The starting design was a 68-residue minibinder that sat with helices 1 and 3 against its target, a TerB family tellurite resistance protein from Pectobacteriaceae. All structures here were modelled, so every effect on binding is a prediction rather than a measurement.

Target sequence: MSDANLKYAALVGLLSSLDDNVVTDEEYELIKNRNINNDVEQEDIIELIVIPWFKEYSFDAKGKVMQSLELAINNSNLDDVFNQVDFVFNCEVLDKKNFLVRIKSALDKYI

Starting design: MSPMAIKMVRLSMHFIRKVEELSGDKYREEIDGLLDQIEEAVKKGDVAKLLELAPETIYLFYKAYGEQ

Co-folded model of the target and the binder:
Amino acid sequence: MSDANLKYAALVGLLSSLDDNVVTDEEYELIKNRNINNDVEQEDIIELIVIPWFKEYSFDAKGKVMQSLELAINNSNLDDVFNQVDFVFNCEVLDKKNFLVRIKSALDKYI
Amino acid sequence: MSPMAIKMVRLSMHFIRKVEELSGDKYREEIDGLLDQIEEAVKKGDVAKLLELAPETIYLFYKAYGEQ
């Protein structure tokens, strides 16, 4: 993985748990009425969809996700990451960095 | 097939389509190899293999994307 763009692949994979092409109907029903830009509801979405997805990863894959997250959180341009995912939400994620920070905090419990 | 396996197949197919859209036939051999392995893993119910294969499709996408 020597290409600079490869650094974000693992994060894109994790965020794809929320992609319209990937999310199951059952998962969508759990979150369809939640607002991704509401703090409590954002945490609910992470816990309901992202955490179960992450928990299935191997130890090595989890490590790659965490490295990818750290790089993204320290990057001033998150559009390169977020534009690769067709999120199921009916609105844009307004504070992309804060979303990633909350994801990282949630994932830290399962590494 | 488990819900996680279904999602991993969906993820893999989504990124394979993105590679085809970016690069046409350039990565045909790599794509066909991944498709064969996905099919085999589904037939065997090998969820662990599907979990390993999905990231490989994303890596291929970024390889193709980096060449644009």

On binder helix 1, M4, K7, M8 and L11 gathered around target W53, while K7, R10 and H14 lined the target's N21 to T24 loop. Helix 3 laid I58, Y59 and Y62 against target A9.

## Mutant 1: P55I

P55I, in helix 3, was expected to enhance affinity greatly. Neither side chain held a consistent target contact, but helix 1 gained packing against target P52 and S16 and a hydrogen bond to N21. Proline lacks a backbone amide hydrogen, so its removal may have regularized the helix and settled the whole binding face. This became the current lead.

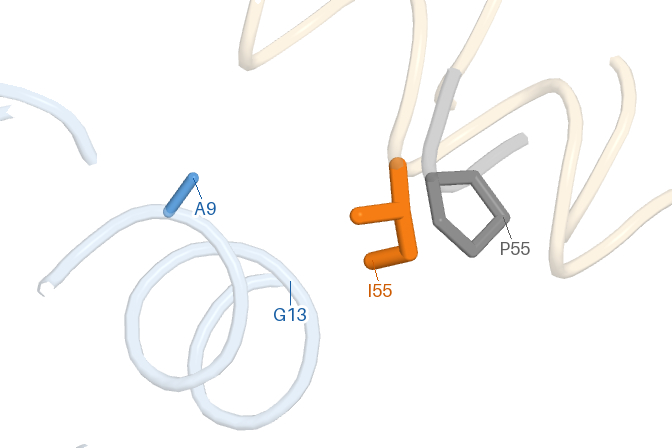
P55I near target A9 and G13, with the old side chain gray, the new one orange and target residues blue. Throughout, dashed lines are the polar contacts of just the one model drawn; only those that persist from model to model count as bonds in the text.

## Mutant 2: Y62T

Y62T gave a far poorer predicted binder. From helix 3, tyrosine had spanned target N5, A9, V12 and Q84, whereas threonine reached only N5 and L6. The short side chain probably left too much of this patch uncovered.

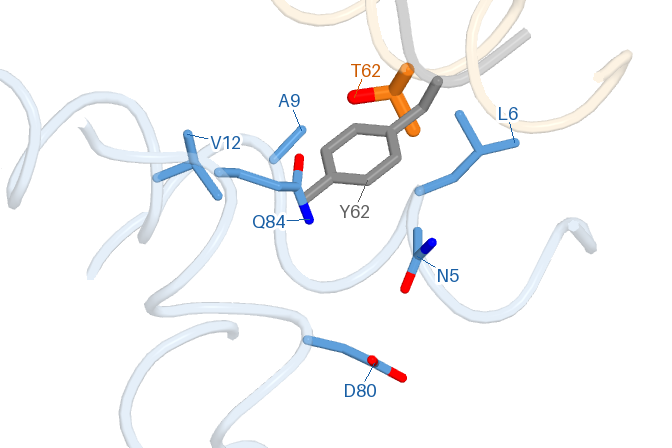
Y62T with target N5, L6, A9, V12 and Q84.

## Mutant 3: K7R

K7R, in helix 1, was predicted to be deleterious. Arginine kept the salt bridge to target E27 and the contact with W53, but lost V22, T24 and the hydrogen bond to the S17 backbone. Charge alone seemed insufficient, with the slimmer lysine fitting better beside the loop.

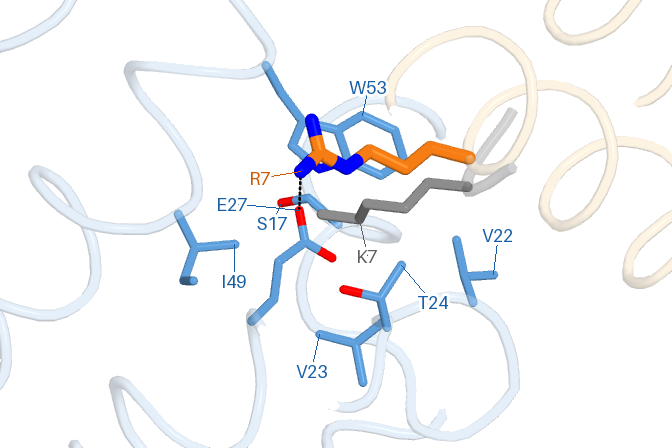
K7R among target S17, V22, T24, E27 and W53.

## Mutant 4: K7R/Y62F

K7R/Y62F was expected to reduce affinity. Arginine again gave up target S17, V22 and T24, while phenylalanine kept the tyrosine's packing partners and added target L6. Arginine could account for the loss, given its effect alone, so the value of the tyrosine hydroxyl remained unsettled.

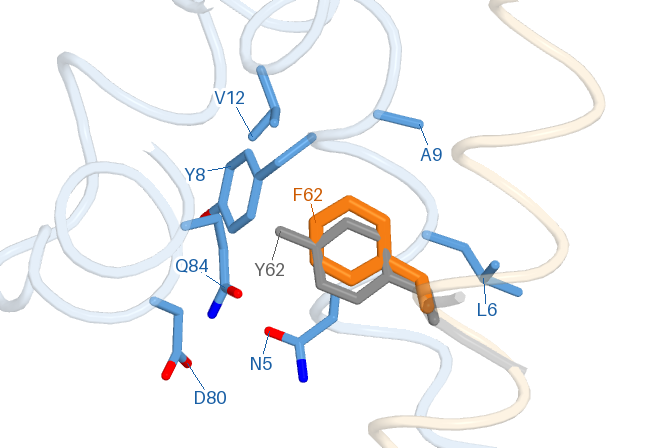
Y62F against target N5, L6, A9, V12 and Q84.

## Mutant 5: I58F

I58F was predicted to be strongly deleterious. Isoleucine had rested on target A9 and V12, and the mutant could not be placed reliably on the target. The ring was plausibly too bulky for this close approach between helices, though no dependable new contacts were available to confirm that.

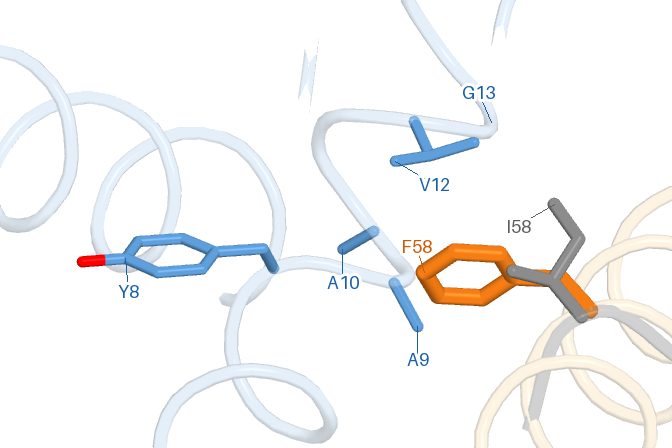
I58F overlaid on the current lead's pose, near target A9, V12 and G13.

## Mutant 6: H14K

H14K, in helix 1, produced a better predicted binder. Histidine had hydrogen-bonded to target N21; lysine instead formed salt bridges with D19 and D86 and a hydrogen bond to the Q84 backbone. A flexible cation between two acidic loops apparently outweighed some contacts lost by binder K7 and R10. The current lead now carried P55I/H14K.

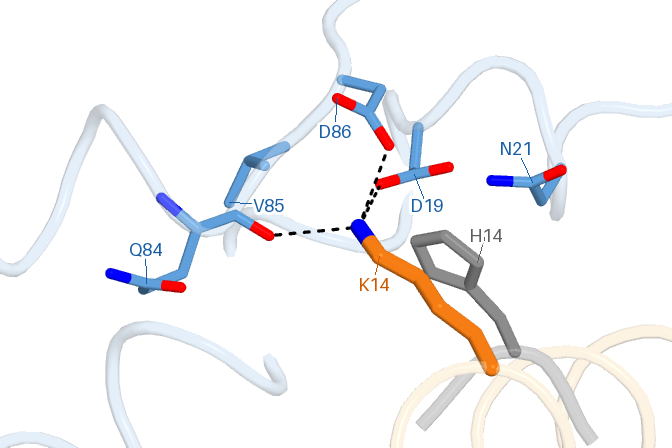
H14K with target D19, N21, Q84 and D86.

## Mutant 7: M8A/Y65E

M8A/Y65E was predicted to be beneficial. In helix 1, alanine only grazed target W53, where methionine had packed. In helix 3, glutamate brushed target N5 and Q84, where tyrosine had brushed D80. These faint contacts did not explain the gain, although binder K7 and R10 picked up hydrogen bonds to the target backbone. Neither replacement could be credited alone, and both joined the current lead.

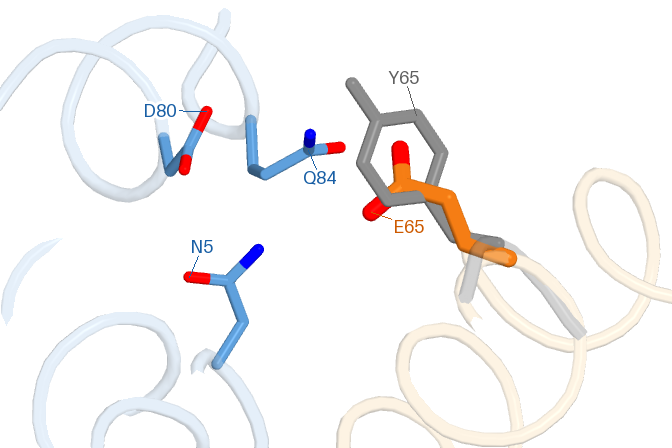
Y65E near target N5, D80 and Q84.

## Mutant 8: I55L

I55L was predicted to be neutral. In the current lead, isoleucine now lay against target A9, A10 and Y57, and leucine retained both alanines. Either aliphatic side chain seemed adequate for this nonpolar patch, and isoleucine stayed.

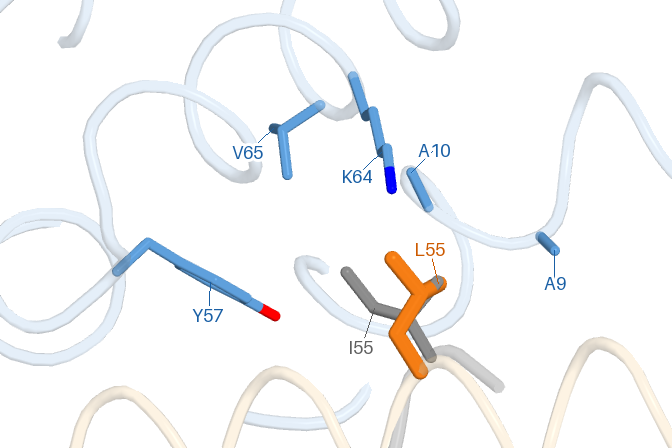
I55L beside target A9, A10 and Y57.

## Mutant 9: E52F

E52F, in helix 3, left expected affinity about the same and was not kept. Glutamate had hydrogen-bonded to target S58 and leaned on A61, while phenylalanine merely skimmed K64. That hydrogen bond was probably worth little, as is common where water competes.

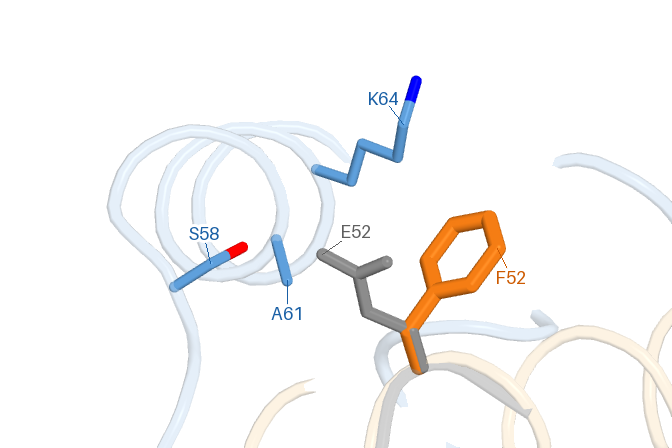
E52F with target S58, A61 and K64.

## Mutant 10: K18L/Y59V

K18L/Y59V was a comparable predicted binder, leaving the current lead unchanged. Leucine in helix 1 lost the lysine's marginal contact with target Q84, and valine in helix 3 scarcely reached target L6 and A9, which tyrosine had covered. Neither position appeared essential, unless the effects cancelled.

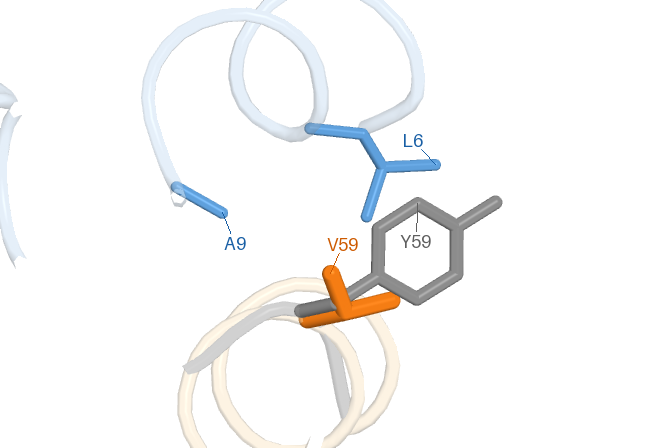
Y59V beside target L6 and A9.

## Mutant 11: P3K/Y59E

The prediction for P3K/Y59E was neutral. At the start of helix 1, where proline had made no lasting contact, lysine met target T24 and formed a salt bridge with E27. Glutamate preserved the packing against target L6 and A9. The new bridge may have added little because binder K7 already paired with that carboxylate. Neither replacement was retained.

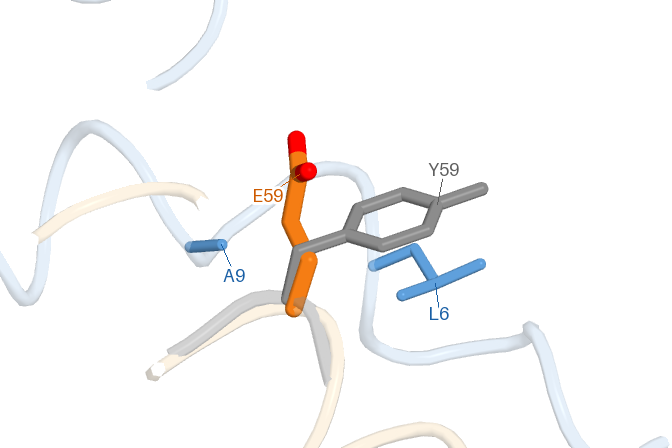
Y59E beside target L6 and A9.

## Mutant 12: L51Y

L51Y, in helix 3, was expected to reduce affinity. Tyrosine kept the leucine's contacts with target W53, E56 and Y57 and even hydrogen-bonded to the W53 backbone. However, binder I55 lost target A10 and Y57, suggesting that the larger ring disturbed packing one turn away.

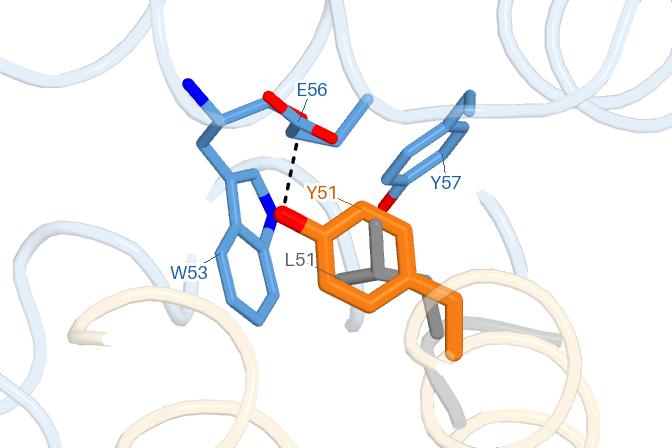
L51Y against target W53, E56 and Y57.

## Mutant 13: Y62R

Y62R was predicted to be neutral, and tyrosine stayed. Arginine gave up target N5, L6 and V12 but kept A9, formed a salt bridge with D80 and hydrogen-bonded to Q84. Unlike threonine, it seemed long enough to repay lost packing with polar contacts.

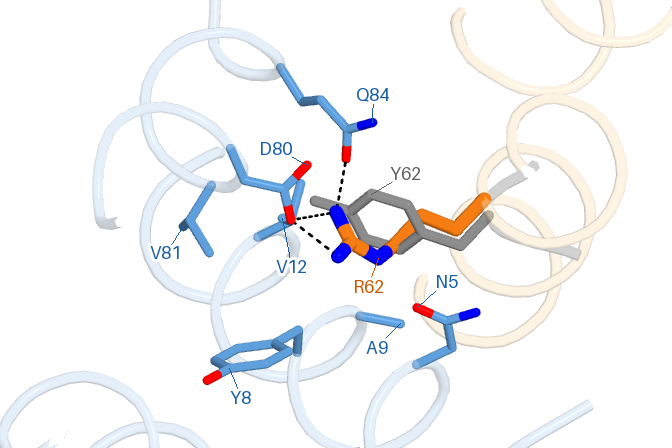
Y62R among target N5, A9, V12, D80 and Q84.

## Mutant 14: M4Y/F61H

M4Y/F61H was expected to leave affinity essentially unchanged and was not carried forward. In helix 1, tyrosine covered target P52, W53 and E56, as methionine had. In helix 3, histidine traded the phenylalanine's packing against target Q84 for a hydrogen bond. Together they looked like an even exchange.

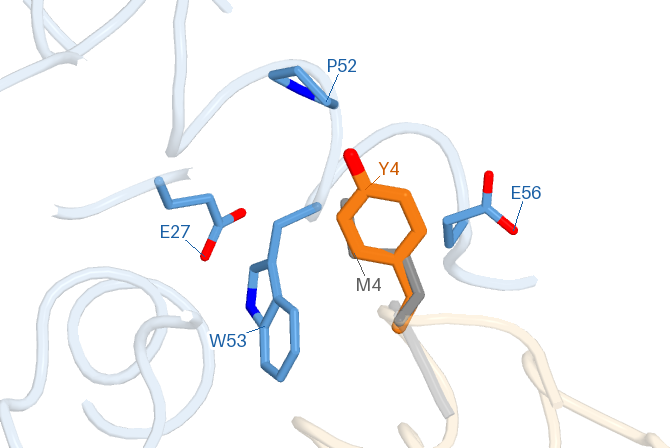
M4Y with target P52, W53 and E56.

## Mutant 15: F15H

F15H, in helix 1, was neither a better nor a poorer predicted binder. Contact with target V12 gave way to a hydrogen bond with Q84, while binder Y62 lost its hold on target D80 and Q84. These changes may have balanced, and phenylalanine remained.

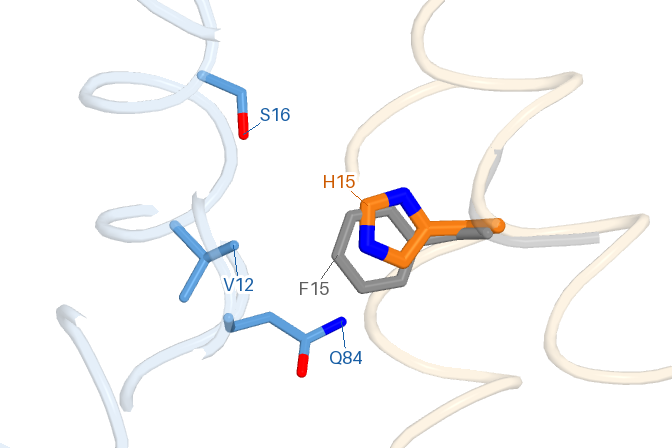
F15H near target V12, S16 and Q84.

## Mutant 16: F61Y

F61Y had a neutral predicted effect and was not adopted. Phenylalanine had packed against target Q84, which tyrosine hardly met, so that contact probably contributed little.

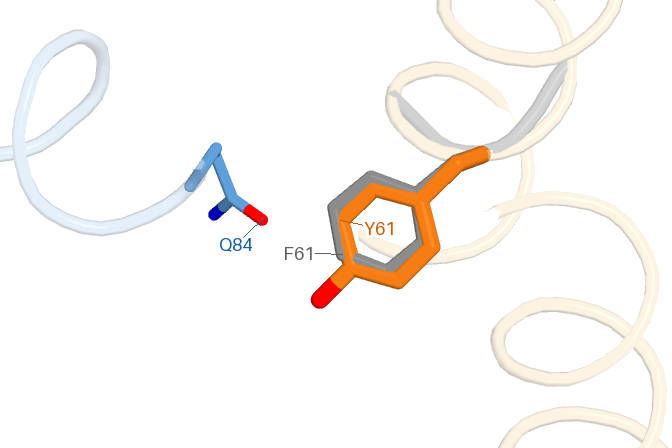
F61Y beside target Q84.

## Mutant 17: F15I

With F15I, expected affinity stayed level, and the current lead stood. Isoleucine lost target V12 and found no stable partner, while nearby binder K14 shifted from target Q84 toward D19 and N21. An aromatic ring seemed dispensable here.

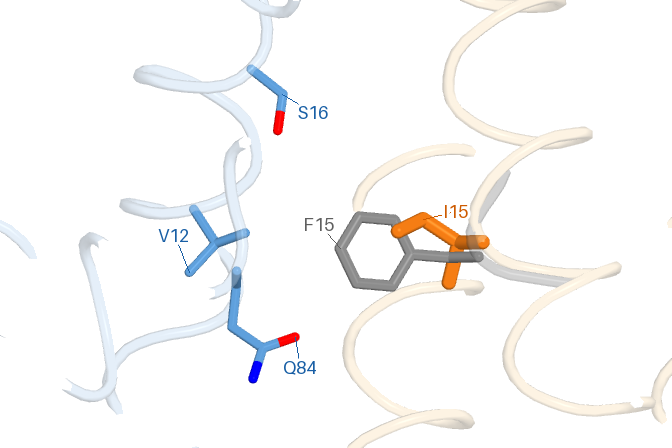
F15I near target V12, S16 and Q84.

## Mutant 18: E52T

E52T was predicted to be neutral and was not kept. The shorter threonine lost the hydrogen bond to target S58 and made only glancing contact with S58 and A61, again suggesting a permissive position.

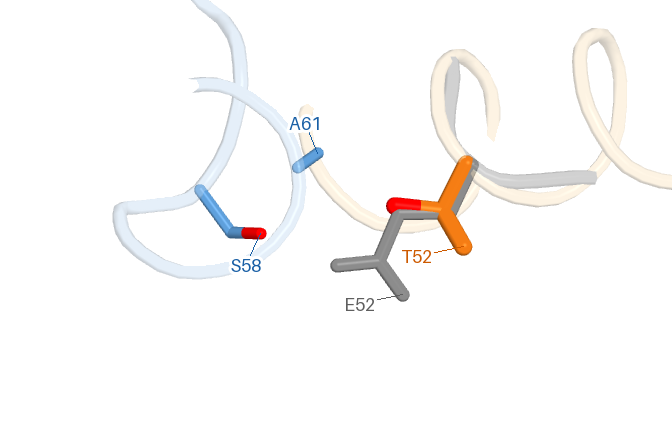
E52T with target S58 and A61.

## What the target wants

The best design overall was P55I/H14K/M8A/Y65E, a far better predicted binder than the start, with a confidently modelled interface.

Final design: MSPMAIKAVRLSMKFIRKVEELSGDKYREEIDGLLDQIEEAVKKGDVAKLLELAIETIYLFYKAEGEQ

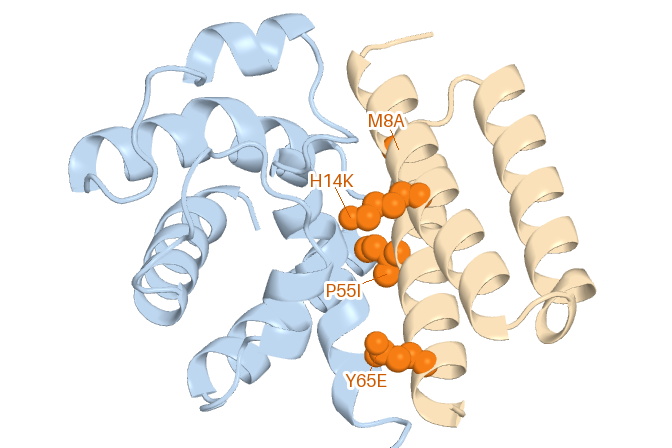
The final complex, with the target pale blue, the binder pale orange and side chains that differ from the start as orange spheres.

On binder helix 1, the predictions favored lysine at 7, pairing with target E27 beside W53, and at 14, bridging target D19 and D86. Binder R10 and L11 supported this face but were never varied. On helix 3, they favored aliphatic side chains: leucine at 51, isoleucine or leucine at 55 and isoleucine at 58, covering target W53, Y57, A9 and V12. Binder position 62 called for a long side chain, tyrosine or arginine, able to reach target A9 and Q84. Alanine at 8 and glutamate at 65 were favored as a pair.

The predictions disfavored proline at binder position 55, aromatic bulk at 51 or 58, threonine at 62 and arginine at 7. Positions 15, 52 and 61 tolerated the replacements tried, as did 3, 4, 18 and 59 in combinations, and extra polar contacts at these sites brought no expected gain in affinity.